# Remodelling a Minibinder against Ribosomal Protein bS6

One tryptophan, the only one in the target, stands out at the edge of the binding site on small ribosomal subunit protein bS6. Around it lie arginines that invite acidic or polar partners, and beyond it a greasy strand surface that invites hydrophobic ones. The binder is a 94-residue minibinder. No experiment stands behind what follows: structures and binding effects alike are computed by models.

Target, bS6: MRHYEIVFMVHPDQSEQVPSMIERYTGIVESNGGKVHRLEDWGRRQLAYPINKLIKAHYVLMNVECGKDELDELESLFRFNDAVIRNMVLGRDEAVTEPSPLARSQEKDEEEGGRTAEA

Starting binder: GPPPVRTFVLEALGRPVRVRVEGGRVTREAVLEFLVNFAEPEDQDLLAAVYDRIFRSGEPLLREFARRIRAIREESPEWFIEALNALLDEVDRR

The two are predicted to dock like this:
Amino acid sequence: MRHYEIVFMVHPDQSEQVPSMIERYTGIVESNGGKVHRLEDWGRRQLAYPINKLIKAHYVLMNVECGKDELDELESLFRFNDAVIRNMVLGRDEAVTEPSPLARSQEKDEEEGGRTAEA
Amino acid sequence: GPPPVRTFVLEALGRPVRVRVEGGRVTREAVLEFLVNFAEPEDQDLLAAVYDRIFRSGEPLLREFARRIRAIREESPEWFIEALNALLDEVDRR
């Protein structure tokens, strides 16, 4: 078992799939004795820099403890799910359980472009 | 309250590049939020190395790392290198 910090970006048009993706990915992590130590749905956020025509994406942060087989399965799902446009997987030395500074949900984008002007 | 967003405008891009700060500092998660935006498949290993060096190394190593990125810039777009250097400068702020 090793600790990983994972971030993935979901296409904004597929933002409705995120709860089911989280459920599926959590199930994979836990399927062989792993644990999700921190999970934060950051919601739709303006990109640091536009990707093609996209100016927003749905970000999810996961800190997990799992085996190599479970990590390989997650990375395969990221690669083959067209809704996942970016991801990074980083090793960590220990579990991370404290909420991140980015855990705030002030991004009320669910209604429309509520943060307005895609700011 | 929620951490403020700090925005940079990169001259080559002509558009703001966004990074989030808390208490005047860029946190690990804010760096990750920033870096994943640029994580095309061929760049993922480089970006993971940038992340690790930011949080394992002191300030002198960050400047050396930025110089190495510039040395390989013809393998990466100029805007990407500029964005990474802007991030490193922001991380160096107190």
């Amino acid at each position: 078992m090793r600790h990983y910090e994972i971030v993935f970006m979901v296409h904004p048009d597929q933002s409705e799939q995120v709860p089911s993706m989280i459920e599926r990915y959590t199930g994979i992590v836990e399927s062989n004795g792993g644990k999700v130590h921190r999970l934060e749905d950051w919601g739709r956020r303006q990109l640091a820099y536009p990707i093609n025509k996209l100016i927003k994406a749905h970000y999810v942060l996961m800190n997990v403890e799992c085996g190599k087989d479970e990590l390989d399965e997650l990375e395969s799902l990221f690669r083959f799910n067209d809704a996942v446009i970016r991801n990074m997987v980083l090793g960590r030395d220990e579990a991370v359980t404290e909420p991140s500074p980015l855990a705030r949900s002030q991004e009320k984008d669910e209604e429309e472009g509520g943060r307005t002007a895609e700011a | 309250g929620p951490p403020p967003v700090r925005t940079f405008v990169l001259e080559a891009l002509g558009r703001p590049v966004r990074v989030r700060v808390e208490g005047g500092r860029v946190t690990r998660e804010a760096v990750l939020e920033f870096l994943v935006n640029f994580a095309e498949p061929e760049d993922q290993d480089l970006l993971a190395a940038v992340y690790d060096r930011i949080f394992r190394s002191g300030e002198p190593l960050l400047r050396e790392f930025a110089r190495r990125i510039r040395a390989i810039r013809e393998e990466s777009p100029e805007w990407f290198i500029e964005a990474l250097n802007a991030l490193l400068d922001e991380v160096d702020r107190r």

The tryptophan is Trp42 of the target. Near it are the target's Arg38, Arg45, Tyr59 and Leu102. The greasy surface includes target Val7, Met9, Met88 and Leu90, and a loop carries target Ala48 and Tyr49. The binder meets most of this with its first helix, residues 28 to 38. Each round below mutates the best design so far.

## 1. Glu33Leu and Phe38Tyr

The Glu33Leu, Phe38Tyr variant is predicted to engage the target far less strongly than the starting design, which stays the best design so far. Both residues sit on helix 1. Glu33 touches target Trp42, Tyr59 and Leu102 and forms a salt bridge with target Arg45; Phe38 lies against target Ala48 and Tyr49. The variant's placement is too uncertain to read new contacts. One likely factor is that leucine offers Arg45 no polar partner, but the two mutations are not separated.

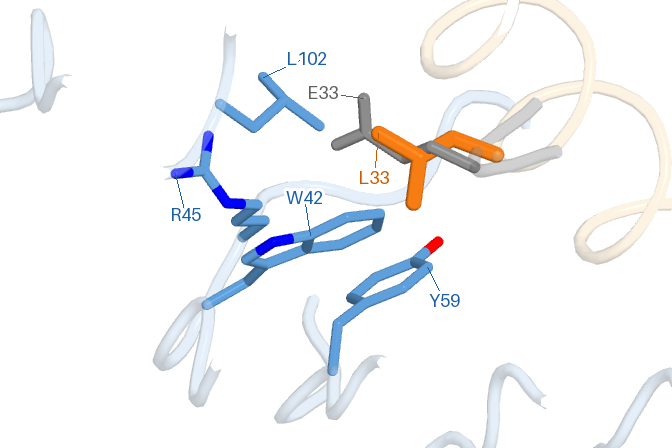
Close-up of Glu33Leu, with the old side chain gray, the new one orange, and target residues Trp42, Arg45, Tyr59 and Leu102 blue. Each close-up shows one of several predicted models, with close polar atoms joined by dashes; the description keeps to bonds found in a majority of the models.

## 2. Arg20Thr, Glu33Tyr and Phe55Leu

Model output for Arg20Thr, Glu33Tyr and Phe55Leu together: improved binding to the target. All three are carried forward. On helix 1, Tyr33 gives up the salt bridge but keeps Trp42, Tyr59 and Leu102, still contacts Arg45, and its side chain hydrogen-bonds to the backbone of target Gln46. On strand 2, Thr20 replaces an arginine that sat near Arg45, and now meets target Pro101 and Leu102. Residue 55, on helix 2, has no steady target contact either way. Tyrosine's mix of aromatic surface and polar group plausibly suits this spot, though the gain belongs to the set.

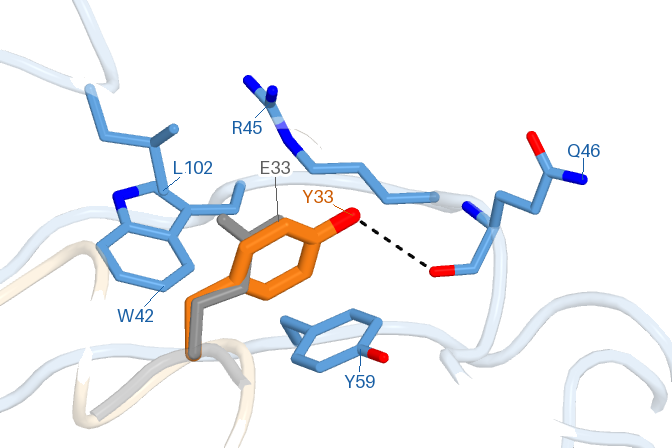
Close-up of Glu33Tyr, with target residues Trp42, Arg45, Gln46, Tyr59 and Leu102.

## 3. Glu29Lys, Leu32Trp and Phe34Ile

Introduce Glu29Lys, Leu32Trp and Phe34Ile and what you get is a large predicted decline in binding; none is kept. In helix 1 of the best design so far, Glu29 pairs with target Arg38 and touches Trp42 and Ser100, Leu32 fills in against Glu5, Val7, Met88 and Leu90, and Phe34 covers Ala48. The model cannot settle how the variant docks. Lysine would set positive charge against Arg38, a probable contributor, but the three changes cannot be told apart.

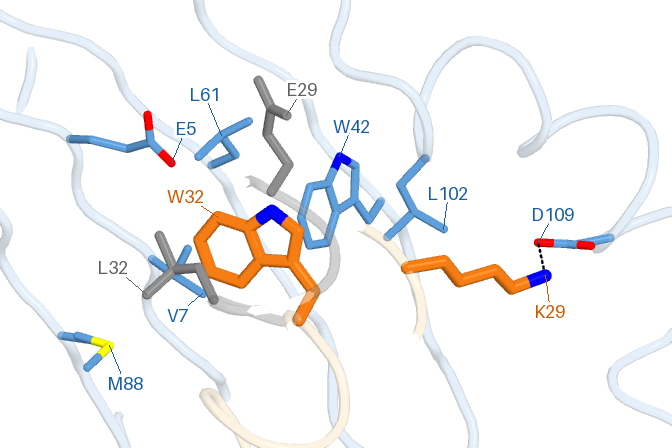
Close-up of Leu32Trp and Glu29Lys, with target residues Glu5, Val7, Trp42, Leu61, Met88, Leu102 and Asp109.

## 4. Val36Trp and Ala48Met

Under Val36Trp and Ala48Met, predicted binding to the target is much worse, so the best design so far is unchanged. Val36, on helix 1, nestles among target Val7, Met9, Tyr59, Arg86, Asn87 and Met88. Ala48, on helix 2, only grazes Met88 and Leu90. Neither replacement has a dependable position in the model. Both are much larger than what they replace, and crowding is a reasonable suspicion for the pair.

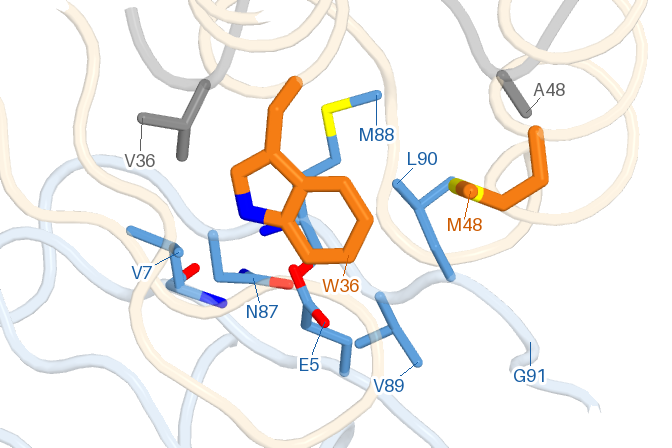
Close-up of Val36Trp and Ala48Met, the variant laid onto the earlier design's pose, with target residues Glu5, Val7, Asn87, Met88, Val89, Leu90 and Gly91.

## 5. Glu29Arg and Arg73Lys

The Glu29Arg, Arg73Lys variant is predicted to engage the target far less strongly than the best design so far, which stands. Glu29 on helix 1 forms the salt bridge with target Arg38, although target Glu5 is also close by. Arg73 on helix 3 has only a marginal contact with target Tyr49, and its replacement preserves the charge. The new interface is not resolved with any certainty. Arginine at 29 would face Arg38 with like charge, which may account for much of the loss.

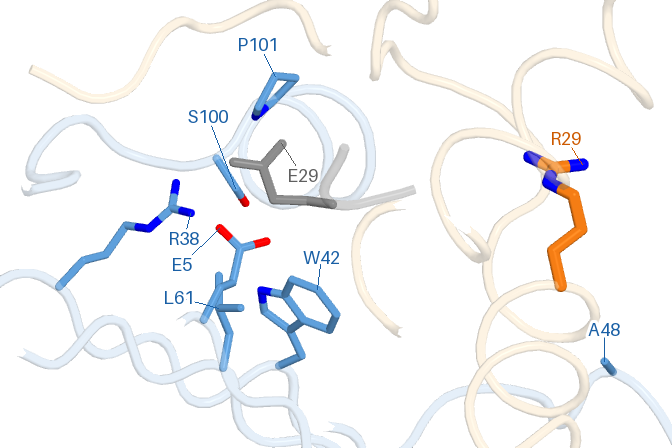
Close-up of Glu29Arg, the variant laid onto the earlier design's pose, with target residues Glu5, Arg38, Trp42, Ala48, Leu61, Ser100 and Pro101.

## 6. Arg18Leu, Glu29Trp and Leu32Phe

Model output for Arg18Leu, Glu29Trp and Leu32Phe: strongly impaired binding to the target. The best design so far is retained. Its Arg18, on strand 2, forms a salt bridge with target Asp109; Glu29 forms one with Arg38; and Leu32 lies against Glu5, Val7, Met88 and Leu90. No reliable contacts can be read for the replacements. Leucine and tryptophan carry no charge, so neither can restore its salt bridge, a likely but unisolated cost.

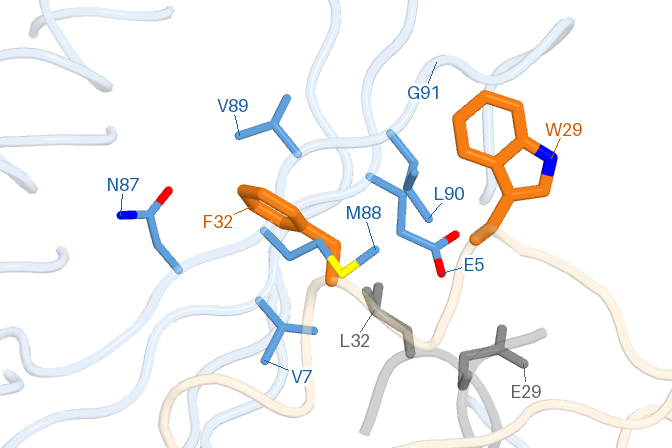
Close-up of Glu29Trp and Leu32Phe, the variant laid onto the earlier design's pose, with target residues Glu5, Val7, Asn87, Met88, Val89, Leu90 and Gly91.

## 7. Phe34Ser

Introduce Phe34Ser and what you get is a large predicted decline in binding, and phenylalanine stays. Phe34, on helix 1, lies against target Ala48. With serine, the model no longer gives a trustworthy docking. This mutation is alone, so the predicted loss is its own: a small polar side chain probably cannot replace the greasy surface of phenylalanine.

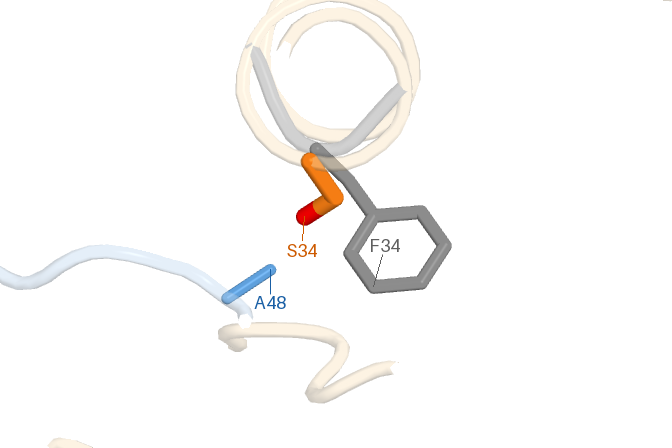
Close-up of Phe34Ser, with target residue Ala48.

## 8. Ala12Met and Pro16Thr

Under Ala12Met and Pro16Thr, predicted binding to the target is worse, and neither is kept. Met12, on strand 1, makes fuller contact with target Ala48 than alanine does. Thr16, on strand 2, loses proline's contact with target Gln46. Elsewhere, binder Val5 loses Pro101 and binder Asn37 loses Met9. The longer methionine's gain perhaps does not cover these losses, but the pair leaves the cause open.

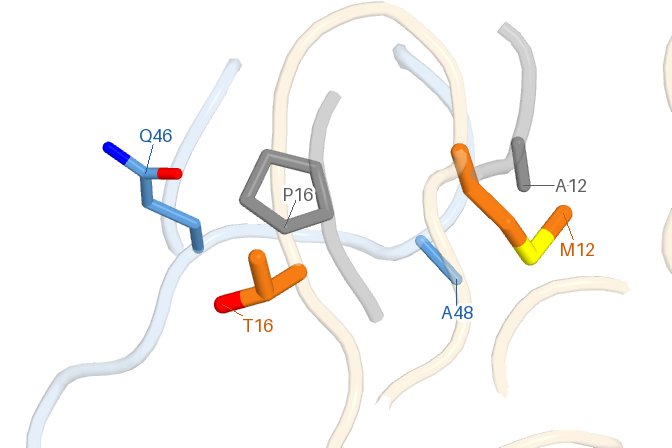
Close-up of Ala12Met and Pro16Thr, with target residues Gln46 and Ala48.

## 9. Arg15Ser and Arg28Trp

The Arg15Ser, Arg28Trp variant is predicted to engage the target far less strongly than the best design so far, which remains in place. Arg15, on strand 2, reaches target Gln46 and Ile55. Arg28, at the start of helix 1, sits near target Arg92, a like charge. Removing that charge does not rescue the variant, whose pose is unclear. Serine is probably too short to reach where Arg15 does, though Arg28Trp may matter as much.

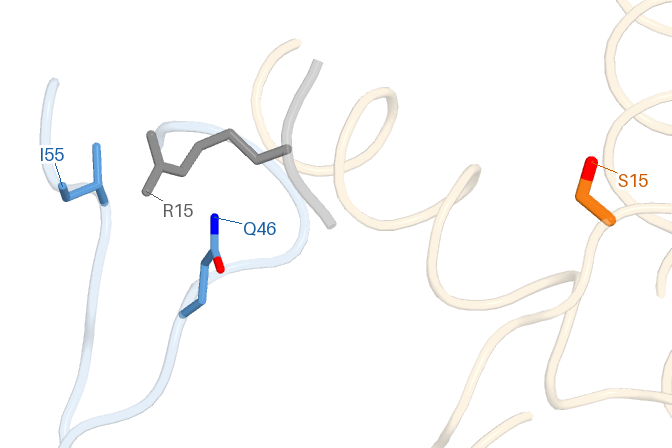
Close-up of Arg15Ser, the variant laid onto the earlier design's pose, with target residues Gln46 and Ile55.

## 10. Leu32Trp and Tyr33Thr

Model output for Leu32Trp and Tyr33Thr: strongly impaired binding to the target. Both are dropped. These helix 1 neighbours serve different surfaces: Leu32 the greasy strands, Tyr33 the area of Trp42, Arg45, Tyr59 and Leu102, with its hydrogen bond to the Gln46 backbone. The docked arrangement is lost to uncertainty. Threonine is polar but lacks tyrosine's aromatic surface, a plausible part of the penalty that Leu32Trp may share.

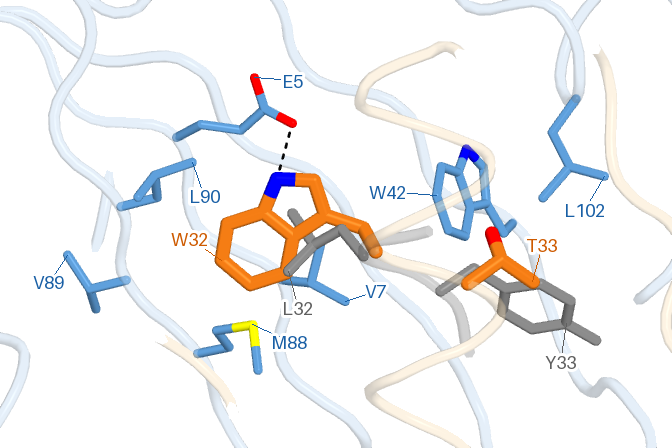
Close-up of Leu32Trp and Tyr33Thr, with target residues Glu5, Val7, Trp42, Met88, Val89, Leu90 and Leu102.

## 11. Arg28Ser and Leu47Lys

Introduce Arg28Ser and Leu47Lys and what you get is a large predicted decline in binding, so the best design so far holds. Arg28 again loses its charge near target Arg92, without visible benefit. Leu47, on helix 2, rests against target Met88. The variant's contacts cannot be assigned. Placing lysine's charge beside greasy Met88 is a likely problem, though not a proven sole cause.

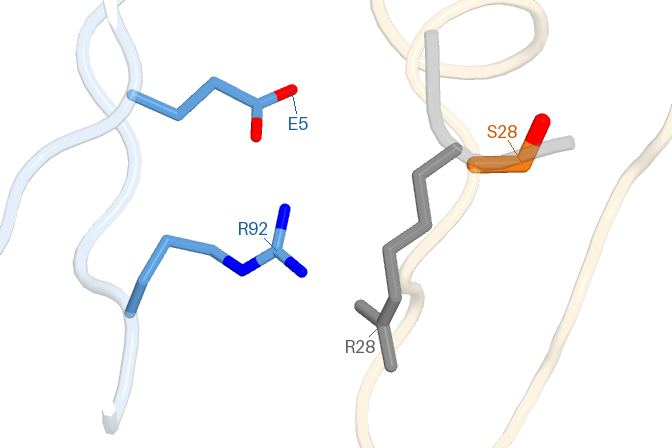
Close-up of Arg28Ser, with target residues Glu5 and Arg92.

## 12. Pro16Val, Glu29Ile and Tyr33Leu

Under Pro16Val, Glu29Ile and Tyr33Leu, predicted binding to the target is much worse; nothing is carried forward. Pro16 touches Gln46, Glu29 pairs with Arg38, and Tyr33 combines its contacts around Trp42 with a hydrogen bond to the Gln46 backbone. The model offers no firm replacement interface. Isoleucine and leucine cannot supply those polar interactions, which may explain part of the fall, with the shares unknown.

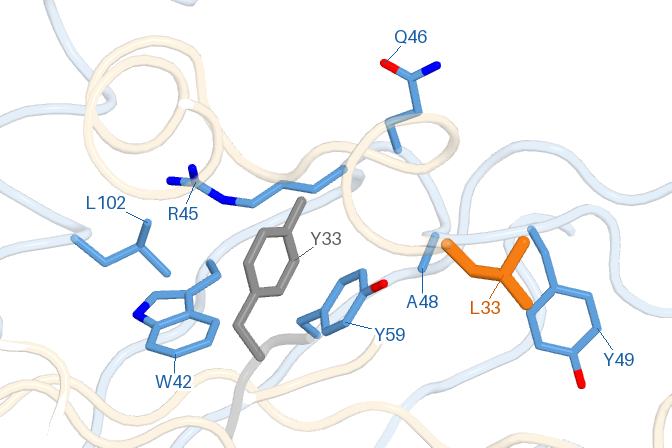
Close-up of Tyr33Leu, the variant laid onto the earlier design's pose, with target residues Trp42, Arg45, Gln46, Ala48, Tyr49, Tyr59 and Leu102.

## 13. Pro16Arg

The Pro16Arg variant is predicted to engage the target more strongly than the best design so far, and Arg16 is carried forward. As a single mutation on strand 2, it takes the credit alone. Yet its contact with target Gln46 is slighter than proline's, so the listed contacts do not explain the improvement.

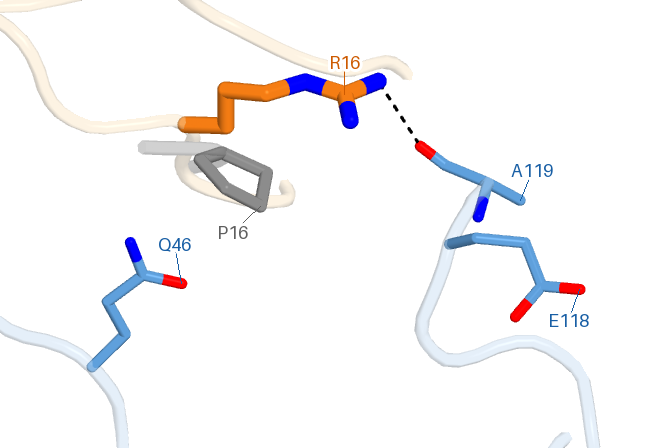
Close-up of Pro16Arg, with target residues Gln46, Glu118 and Ala119.

## 14. Thr27Ile, Glu29Arg and Arg73Ile

Model output for Thr27Ile, Glu29Arg and Arg73Ile: strongly impaired binding to the target. The design with Arg16 stays the best so far. Its Thr27, in the loop before helix 1, touches target Pro101; Glu29 holds Arg38; and Arg73 makes a faint contact with Tyr49. How the variant sits is unresolved. Arg29 again brings like charge towards Arg38, the likeliest fault, although the other two changes are not excluded.

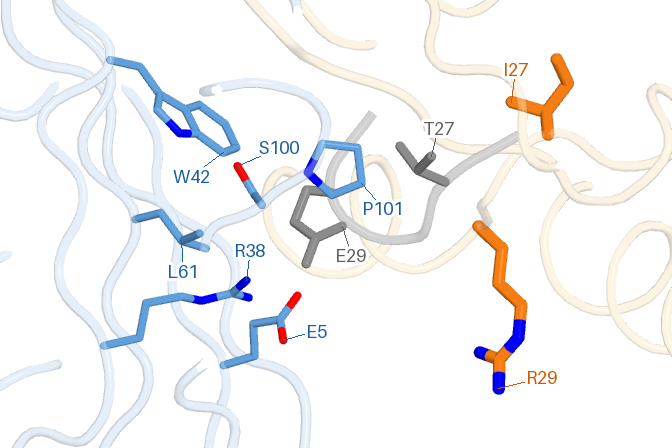
Close-up of Glu29Arg and Thr27Ile, the variant laid onto the earlier design's pose, with target residues Glu5, Arg38, Trp42, Leu61, Ser100 and Pro101.

## 15. Arg68Val

Introduce Arg68Val and what you get is a large predicted decline in binding; arginine is kept. Residue 68, on helix 3, has no steady target contact before or after. Elsewhere, binder Arg28 gains a salt bridge and Tyr51 a hydrogen bond, both with target Glu5, while Leu13 loses Tyr49 and Arg15 loses Ala48 and Pro50. This mixed picture does not explain so large an effect.

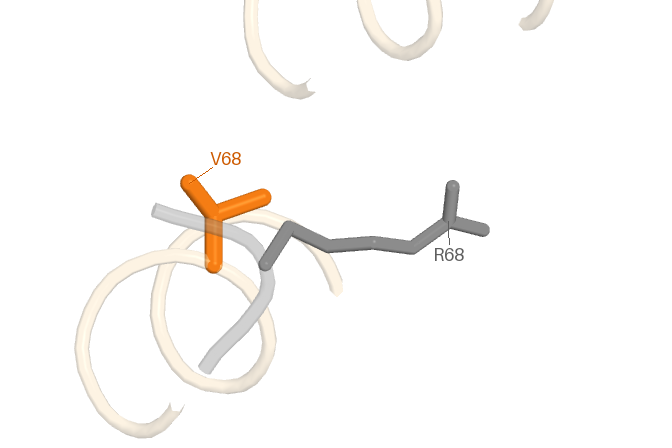
Close-up of Arg68Val, where no target residue is close enough to be drawn.

## 16. Asp43Phe and Glu78Gln

Under Asp43Phe and Glu78Gln, predicted binding to the target is better, and both are carried forward. Asp43, on helix 2, has no steady target contact; Phe43 lies against target Tyr49 and Arg86. Residue 78, in a loop, has none either way. The pose shifts: Arg18 gains Gln46 and Ala48, including a backbone-to-backbone hydrogen bond with Ala48, while Leu13 and Arg15 lose contacts around Tyr49 and Ala48. Phenylalanine's new aromatic surface probably helps, but the pair is not separated.

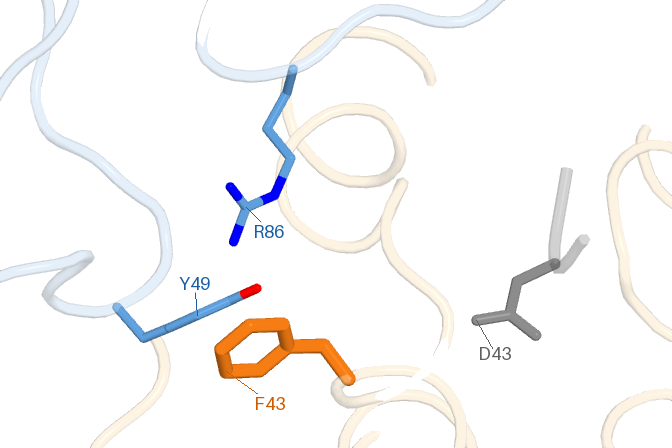
Close-up of Asp43Phe, the old binder laid onto the new pose, with target residues Tyr49 and Arg86.

## 17. Val50Ala and Arg68Val

The Val50Ala, Arg68Val variant is predicted to engage the target far less strongly than the best design so far, and both are rejected. Neither Val50 on helix 2 nor Arg68 on helix 3 has a steady target contact. The pose shifts again: Arg18 loses Gln46 and Ala48, while Glu40 gains a salt bridge with Arg86, Gln44 a hydrogen bond to the Asn87 backbone, and Ala39 a contact with Met88. Those gains leave the large decline unexplained.

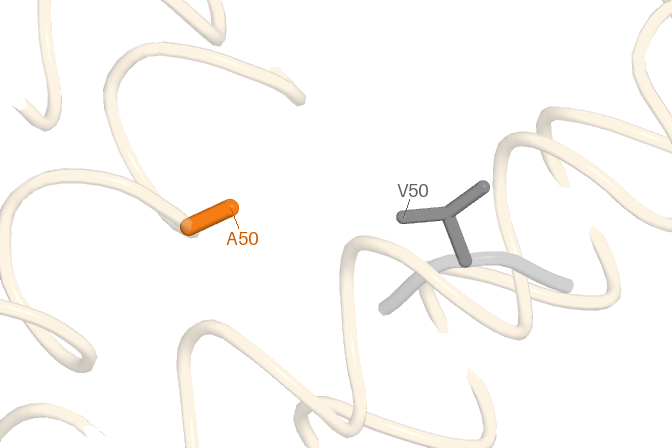
Close-up of Val50Ala, the old binder laid onto the new pose, where no target residue is close enough to be drawn.

## The final design

The overall best is the design from round 16, carrying Pro16Arg, Arg20Thr, Glu33Tyr, Asp43Phe, Phe55Leu and Glu78Gln. Its predicted binding is far better than that of the start.

Final binder: GPPPVRTFVLEALGRRVRVTVEGGRVTREAVLYFLVNFAEPEFQDLLAAVYDRILRSGEPLLREFARRIRAIREESPQWFIEALNALLDEVDRR

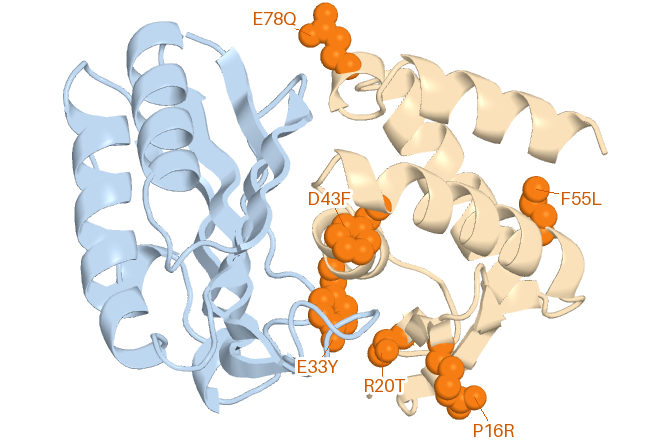
The whole final complex, with the target pale blue, the binder pale orange, and the side chains that differ from the start shown as orange spheres.

## What this target wants from a binder

The predictions favor a first helix that matches each patch of bS6 in turn. Near target Arg38, position 29 favors an acid: lysine, arginine, tryptophan and isoleucine all accompany large predicted losses, though always alongside other mutations. Near Trp42 and Arg45, position 33 favors tyrosine, both aromatic and polar; leucine and threonine appear only in losing combinations.

Against the greasy strands, leucine at 32 and valine at 36 are the safe choices, since every larger aromatic tried there came in a failing set. Position 34 needs a greasy aromatic, and serine alone is enough to spoil predicted binding. At 43, phenylalanine beside Tyr49 and Arg86 looks favorable, with the credit shared.

Two lessons reach beyond direct contact. Arginine at 16 helps on its own for reasons the contacts do not show, and Arg68 is best left alone despite touching nothing on the target. What to avoid, then, is positive charge facing Arg38, bulk added against the strands, and the assumption that a residue without contacts is free to change.